A glutamate on a helix of the target, a DUF2493 domain-containing protein from Paenibacillus, sits at the heart of this site. The starting nanobody makes two backbone hydrogen bonds to it and lays two phenylalanines against it. All structures and changes in binding described here come from computation, not experiment.

Target: MTTIAIFGSRHYPKLNLVVEYVKSLSDDTIVISRGTRGVDHVAHVTAHFRGLLSRQFPAKYNENGNSAIYLSNVQVVSEAEMLVAFWDGKSTGTLQTIEVGYQHEKPVTIYGPDGEILENPLLT

Starting nanobody: QVQLVESGGGLVQAGGSLRLSCAASERTDRFGVMGWFRQAPGKEREFVAAINRSGSTTDYADSVKGRFTISRDNNKNTISLQMNSLKPEDTAVYYCAARFLALRNYGPDFFFHWGQGTQVTVSS

Computed backbone of the complex, before any changes:
Amino acid sequence: MTTIAIFGSRHYPKLNLVVEYVKSLSDDTIVISRGTRGVDHVAHVTAHFRGLLSRQFPAKYNENGNSAIYLSNVQVVSEAEMLVAFWDGKSTGTLQTIEVGYQHEKPVTIYGPDGEILENPLLT
Amino acid sequence: QVQLVESGGGLVQAGGSLRLSCAASERTDRFGVMGWFRQAPGKEREFVAAINRSGSTTDYADSVKGRFTISRDNNKNTISLQMNSLKPEDTAVYYCAARFLALRNYGPDFFFHWGQGTQVTVSS
Repeated sequence: MTTIAIFGSRHYPKLNLVVEYVKSLSDDTIVISRGTRGVDHVAHVTAHFRGLLSRQFPAKYNENGNSAIYLSNVQVVSEAEMLVAFWDGKSTGTLQTIEVGYQHEKPVTIYGPDGEILENPLLT
Repeated sequence: QVQLVESGGGLVQAGGSLRLSCAASERTDRFGVMGWFRQAPGKEREFVAAINRSGSTTDYADSVKGRFTISRDNNKNTISLQMNSLKPEDTAVYYCAARFLALRNYGPDFFFHWGQGTQVTVSS
């Protein structure tokens, strides 16, 4: 079983790429996300339709106040073996999750707004 | 937790020079980008200069090109900003900033590790 965090921008312009990415995953994959709209939601729904396990760690503002986003990011990053981000080139929420991933020394792949690879751990 | 500490600020006459330093609690070669921002009273924080992990790429705000030079010393885990030909409009609190991601997007919202700032005052 391989646990992959899949997340990204709320308004990522090519959500079909997220669908295709999740459809390409091996059957023993667990999908993890922050549970936000856009990329995270599409990854969760697509994983469900593929019969993959999918877990969401949303920010809990009522419980954690100003730390809610950071704690959600830590849950996602801690559970994942690797991170895959779909970034629209401007959202900062996606970058926050990526930064937590680097801080926890996890492999990170980043897809840009046109589906281009901006960062790939195999090339670094 | 990443900690950044600025030093070297002070009062200087117009036309003078100052050198700012930023010490990092983490190895600076882990950050894809480090840089300097500044904030004058009543204004938004603005980009000043950035340097990539190797030091091979530097970027500057137009208002400081030719006058300011960013450098890094990975052996001392520091970056520096040499500020020459200072003008009263350079008066601001100067902040060191860092992130792990190497992309060349320099809005302040794209940086996630900040120092406390050091005051630079340029008298006419």

Numbering runs sequentially along each chain, without an antibody scheme, making that glutamate target E99. Every substitution is in the binder and is judged against the baseline, the best design so far.

Trial 1 changes D to E at position 109, a CDR3 residue that grazes target T92. Predicted binding is about the same, and the baseline stays. The longer side chain rests on T92, apparently to little benefit.

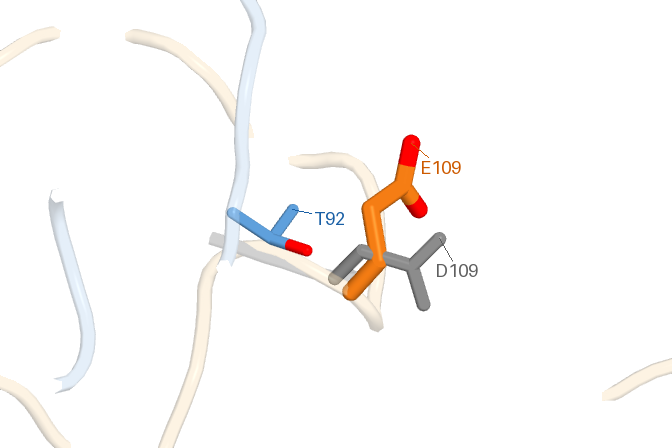
D to E at position 109 beside target T92, with the old side chain gray, the new one orange and the target blue. The close-ups each come from a single predicted structure, whose polar contacts are dashed; only those that persist from model to model count as bonds in the text.

Trial 2 combines R to K at position 99, D to E at 109 and F to M at 110. Binder R99 and D109 brush target E99 and T92 respectively, while F110 lies against target K90, T92 and L95. The result is a large predicted loss, with no reliable placement on the target. Since the substitution at 109 is neutral alone, suspicion falls on the other two.

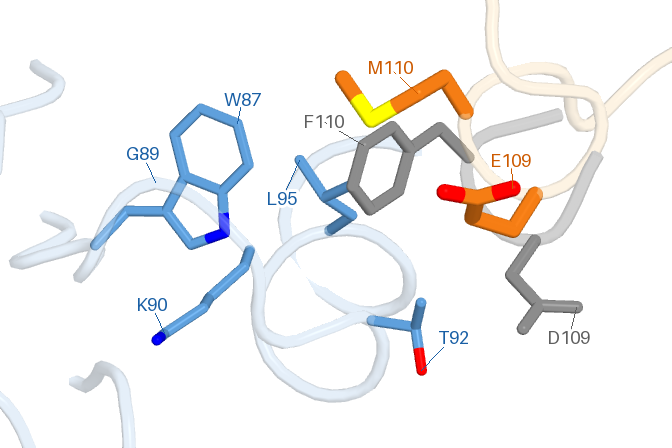
F to M at position 110 and D to E at 109, near target K90, T92 and L95.

Trial 3 makes R to S at position 30, F to M at 110 and F to V at 112. In CDR1, R30 hydrogen-bonds to the backbone of target Y102. Both phenylalanines touch target L95, and F112 also covers target Q96 and E99. The set is predicted to impair binding severely. No clear pose emerges, perhaps because smaller side chains leave the helix poorly covered.

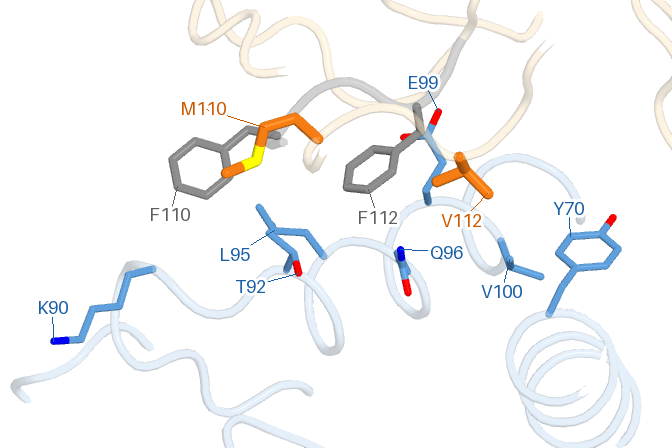
F to M at position 110 and F to V at 112, near target L95, Q96 and E99.

Trial 4 changes L to R at position 101, where the CDR3 leucine meets target Y102 and I110 and its backbone bonds to E99. A large predicted loss follows, and the complex becomes uncertain. A charged group probably fits badly among these hydrophobic neighbors.

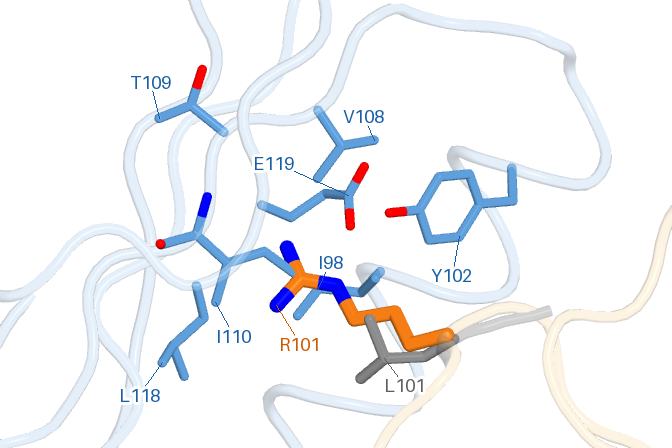
L to R at position 101, overlaid on the baseline pose near target I98, Y102 and I110.

Trial 5 pairs A to P at position 102 with N to E at 105, both in CDR3. The alanine has no steady partner, and the asparagine skims target W87 and G89. This brings a predicted gain, and both enter the baseline. The proline touches target E119, while the new glutamate holds no contact. Binder H113 gains a hydrogen bond to target E99, and L101 leaves target I110. Proline may stiffen the loop usefully, though its effect is not isolated.

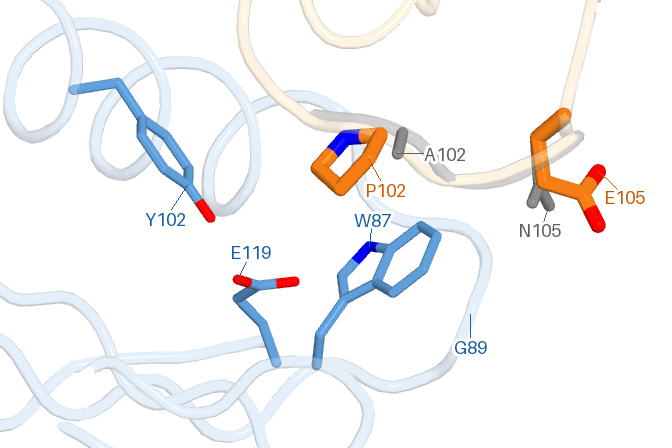
A to P at position 102 and N to E at 105, with target W87, G89 and E119.

Trial 6 tries F to L at position 100. This CDR3 ring lies across target E99, Y102 and Q103, and its backbone bonds to E99. The predicted loss is large, leaving no dependable pose. Leucine is hydrophobic too, so the ring's broad, flat shape seems to matter.

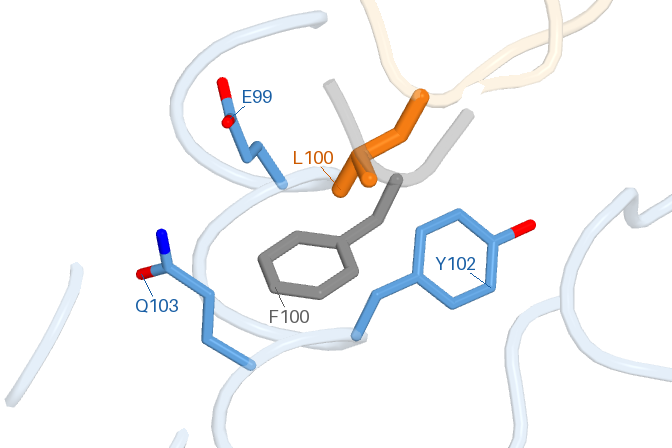
F to L at position 100, with target E99, Y102 and Q103.

Trial 7 makes R to F at position 99, F to V at 100, L to F at 103 and F to N at 110. The first two adjoin target E99, L103 touches target W87 and L118, and F110 covers target T92 and L95. Together they are predicted to impair binding greatly, and placement is unresolved. Losing the ring at 100 could be enough to explain it.

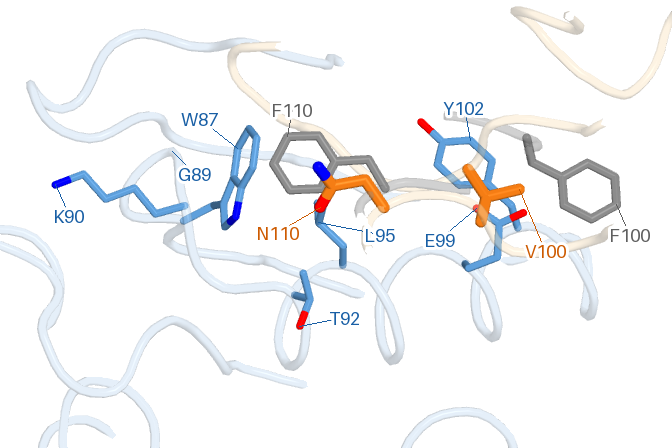
F to N at position 110 and F to V at 100, overlaid on the baseline pose near target T92, L95, E99 and Y102.

Trial 8 changes R to A at position 99, removing a side chain that only brushes target E99. There is a large predicted loss and no settled pose. So faint a contact does not explain this; arginine might support the loop or complement the glutamate's charge.

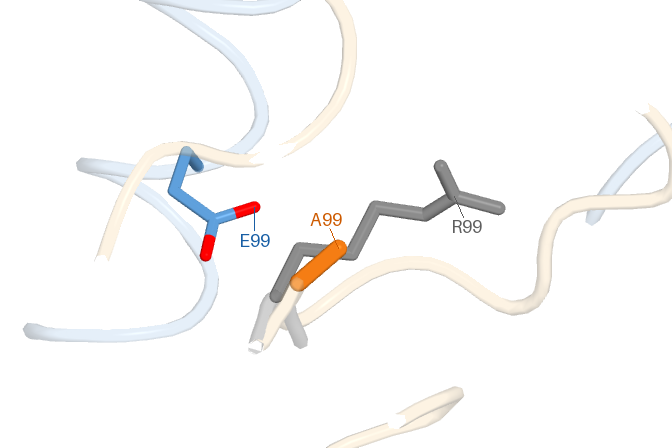
R to A at position 99, overlaid on the baseline pose beside target E99.

Trial 9 combines F to L at position 100, P to L at 102, L to K at 103 and F to Y at 112. The rings flank target E99, the proline meets target E119, and the leucine meets target W87 and L118. The predicted loss is steep, with no trustworthy pose. Leucine at 100 is already costly alone, so this says little about the others.

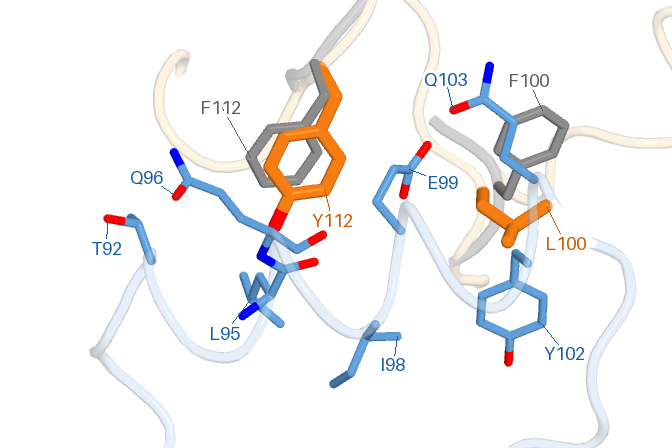
F to L at position 100 and F to Y at 112, overlaid on the baseline pose near target L95, E99 and Y102.

Trial 10 makes D to S at position 29 in CDR1, L to M at 101, L to G at 103 and E to S at 105. Binder L101 touches target Y102, L103 touches target W87 and L118, and the other two lack steady partners. The combination is predicted to improve binding and becomes the baseline.

The pose shifts. Binder M101 nestles among target I98, E99, Y102 and L122, with a backbone bond to E99. Binder R104 and S105 bond backbone to backbone with L122, in the target's C-terminal tail, and binder R99 leans on it too. Glycine at 103 may make room for this arrangement, though no single substitution can take the credit.

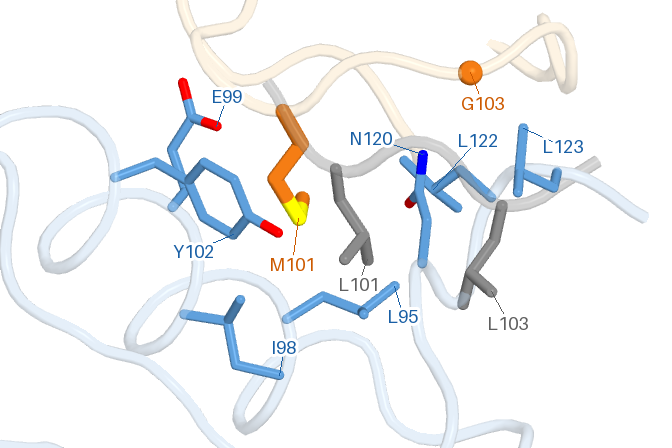
L to M at position 101 and L to G at 103, with target I98, Y102 and L122.

Trial 11 brings R to N at position 30, F to L at 100, G to H at 103 and F to N at 112. R30 now bonds to the backbone of target Q103, G103 skims the tail, and both rings cover the helix. A large predicted loss results, without a credible pose. Removing both rings around target E99 is a likely cause.

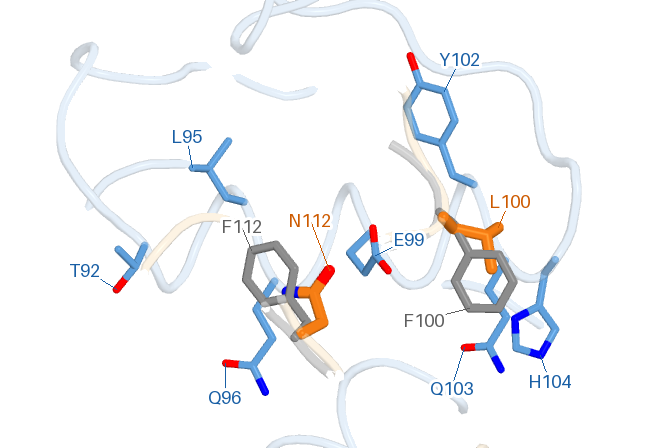
F to L at position 100 and F to N at 112, overlaid on the baseline pose near target L95, E99 and Q103.

Trial 12 pairs Y to V at position 106, a CDR3 site without steady contacts, with F to I at 110, whose ring touches target L95 and L122. A predicted gain carries both forward. The isoleucine keeps only L122, binder M101 picks up L95, and the valine stays free of the target. These contacts offer no clear explanation.

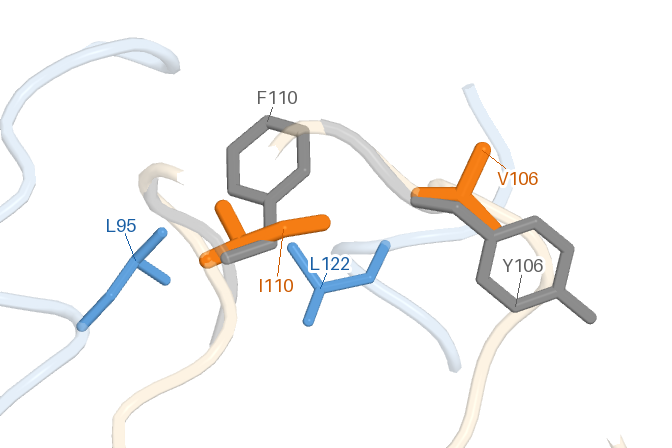
F to I at position 110 and Y to V at 106, with target L95 and L122.

Trial 13 makes M to I at position 101, D to E at 109 and I to F at 110. The methionine spans helix and tail, the aspartate touches target T92, and the isoleucine touches target L122. These are predicted to improve binding, and all are kept. Binder I101 trades target L95 for P121, F110 regains L95, and E109 only grazes T92. The two hydrophobic residues may fill the space between helix and tail better together.

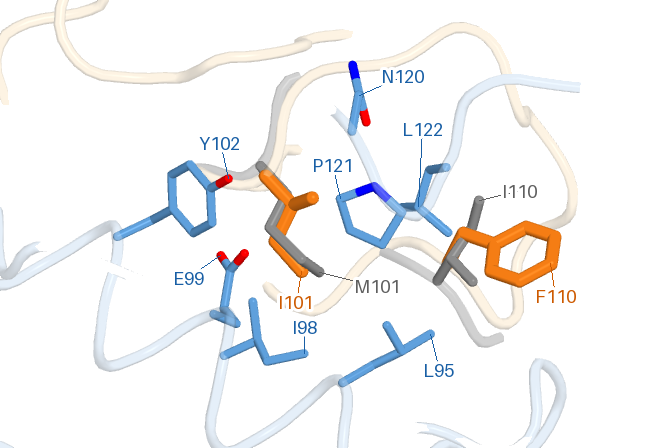
M to I at position 101 and I to F at 110, with target L95, I98, P121 and L122.

Trial 14 changes R to K at position 30 and G to F at 103. The arginine bonds to target Q103's backbone and forms a salt bridge with target E105; the glycine brushes target N120, L122 and L123. The predicted loss is large. The new ring reaches target W87, L95 and I110, but the pose shifts, binder R99 and I101 lose the tail, and the lysine scarcely reaches E105. Bulk at 103 probably competes with the tail for space.

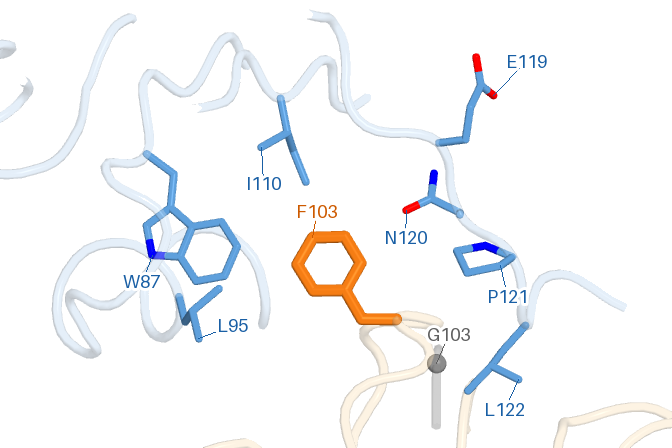
G to F at position 103, with target W87, L95, I110 and L122.

Trial 15 makes I to L at position 101 and P to S at 102. The isoleucine touches target I98, E99, Y102 and the tail; the proline rests on Y102 and bonds through its backbone to target N120. The pair is predicted to impair binding sharply. Leucine swaps packing against I98 and E99 for target L95, while serine bonds to N120. Earlier baselines accommodate leucine, so the cause may be its fit in this pose, a looser loop, or both.

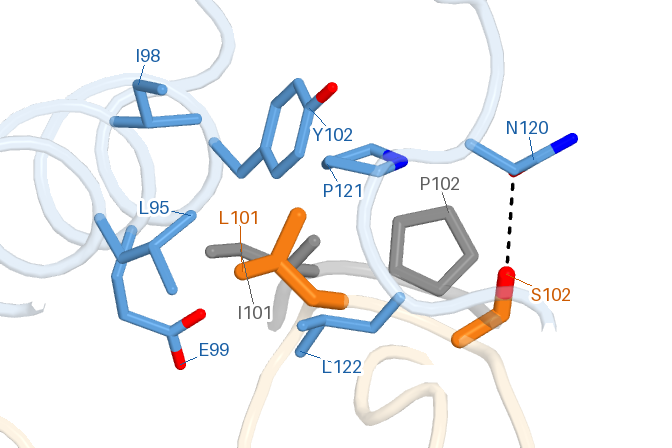
I to L at position 101 and P to S at 102, with target I98, Y102 and N120.

Trial 16 changes S to R at position 105. Serine touches target L122 and bonds to its backbone through both side chain and backbone. The outcome is a predicted gain and a new baseline. Arginine keeps the packing and backbone pairing and reaches target T124, while binder R104 adds a backbone bond to target L123. The longer side chain seems to extend the hold along the tail.

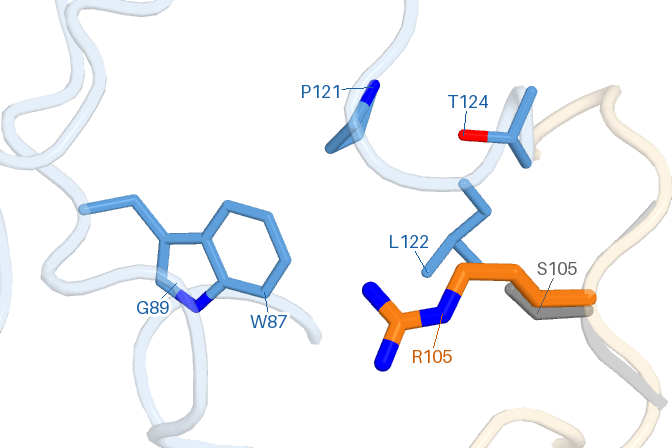
S to R at position 105, with target P121, L122 and T124.

The best design overall comes from trial 16, with a confidently modelled interface and a large predicted gain over the start. It carries S29, I101, P102, G103, R105, V106 and E109.

Final nanobody: QVQLVESGGGLVQAGGSLRLSCAASERTSRFGVMGWFRQAPGKEREFVAAINRSGSTTDYADSVKGRFTISRDNNKNTISLQMNSLKPEDTAVYYCAARFIPGRRVGPEFFFHWGQGTQVTVSS

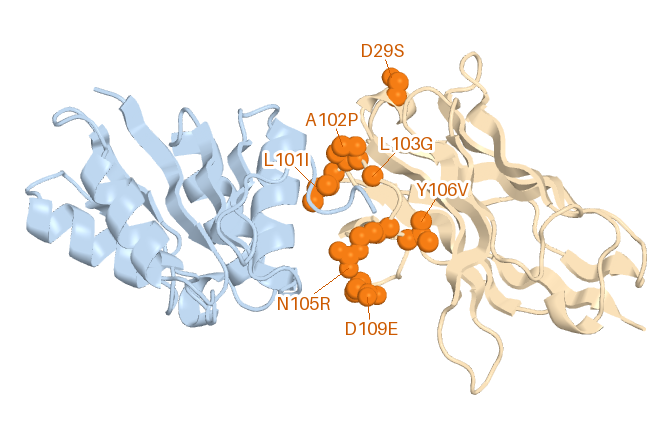
The final complex, with the target pale blue, the binder pale orange and side chains that differ from the start as orange spheres.

The predictions favor a binder whose CDR3 holds both the target's E99 helix and its L122 tail. On the binder, that means phenylalanine at 100 and probably 112, arginine at 99, and hydrophobic side chains at 101 and 110, with isoleucine and phenylalanine in the best design. They also favor backbone pairing with the tail at 104 and 105, with arginine at 105. Proline at 102, glycine at 103 and arginine at 30 look useful, though none is tested alone. They argue against positive charge at 101, smaller side chains at 99 or 100, and bulk at 103 once the tail is engaged.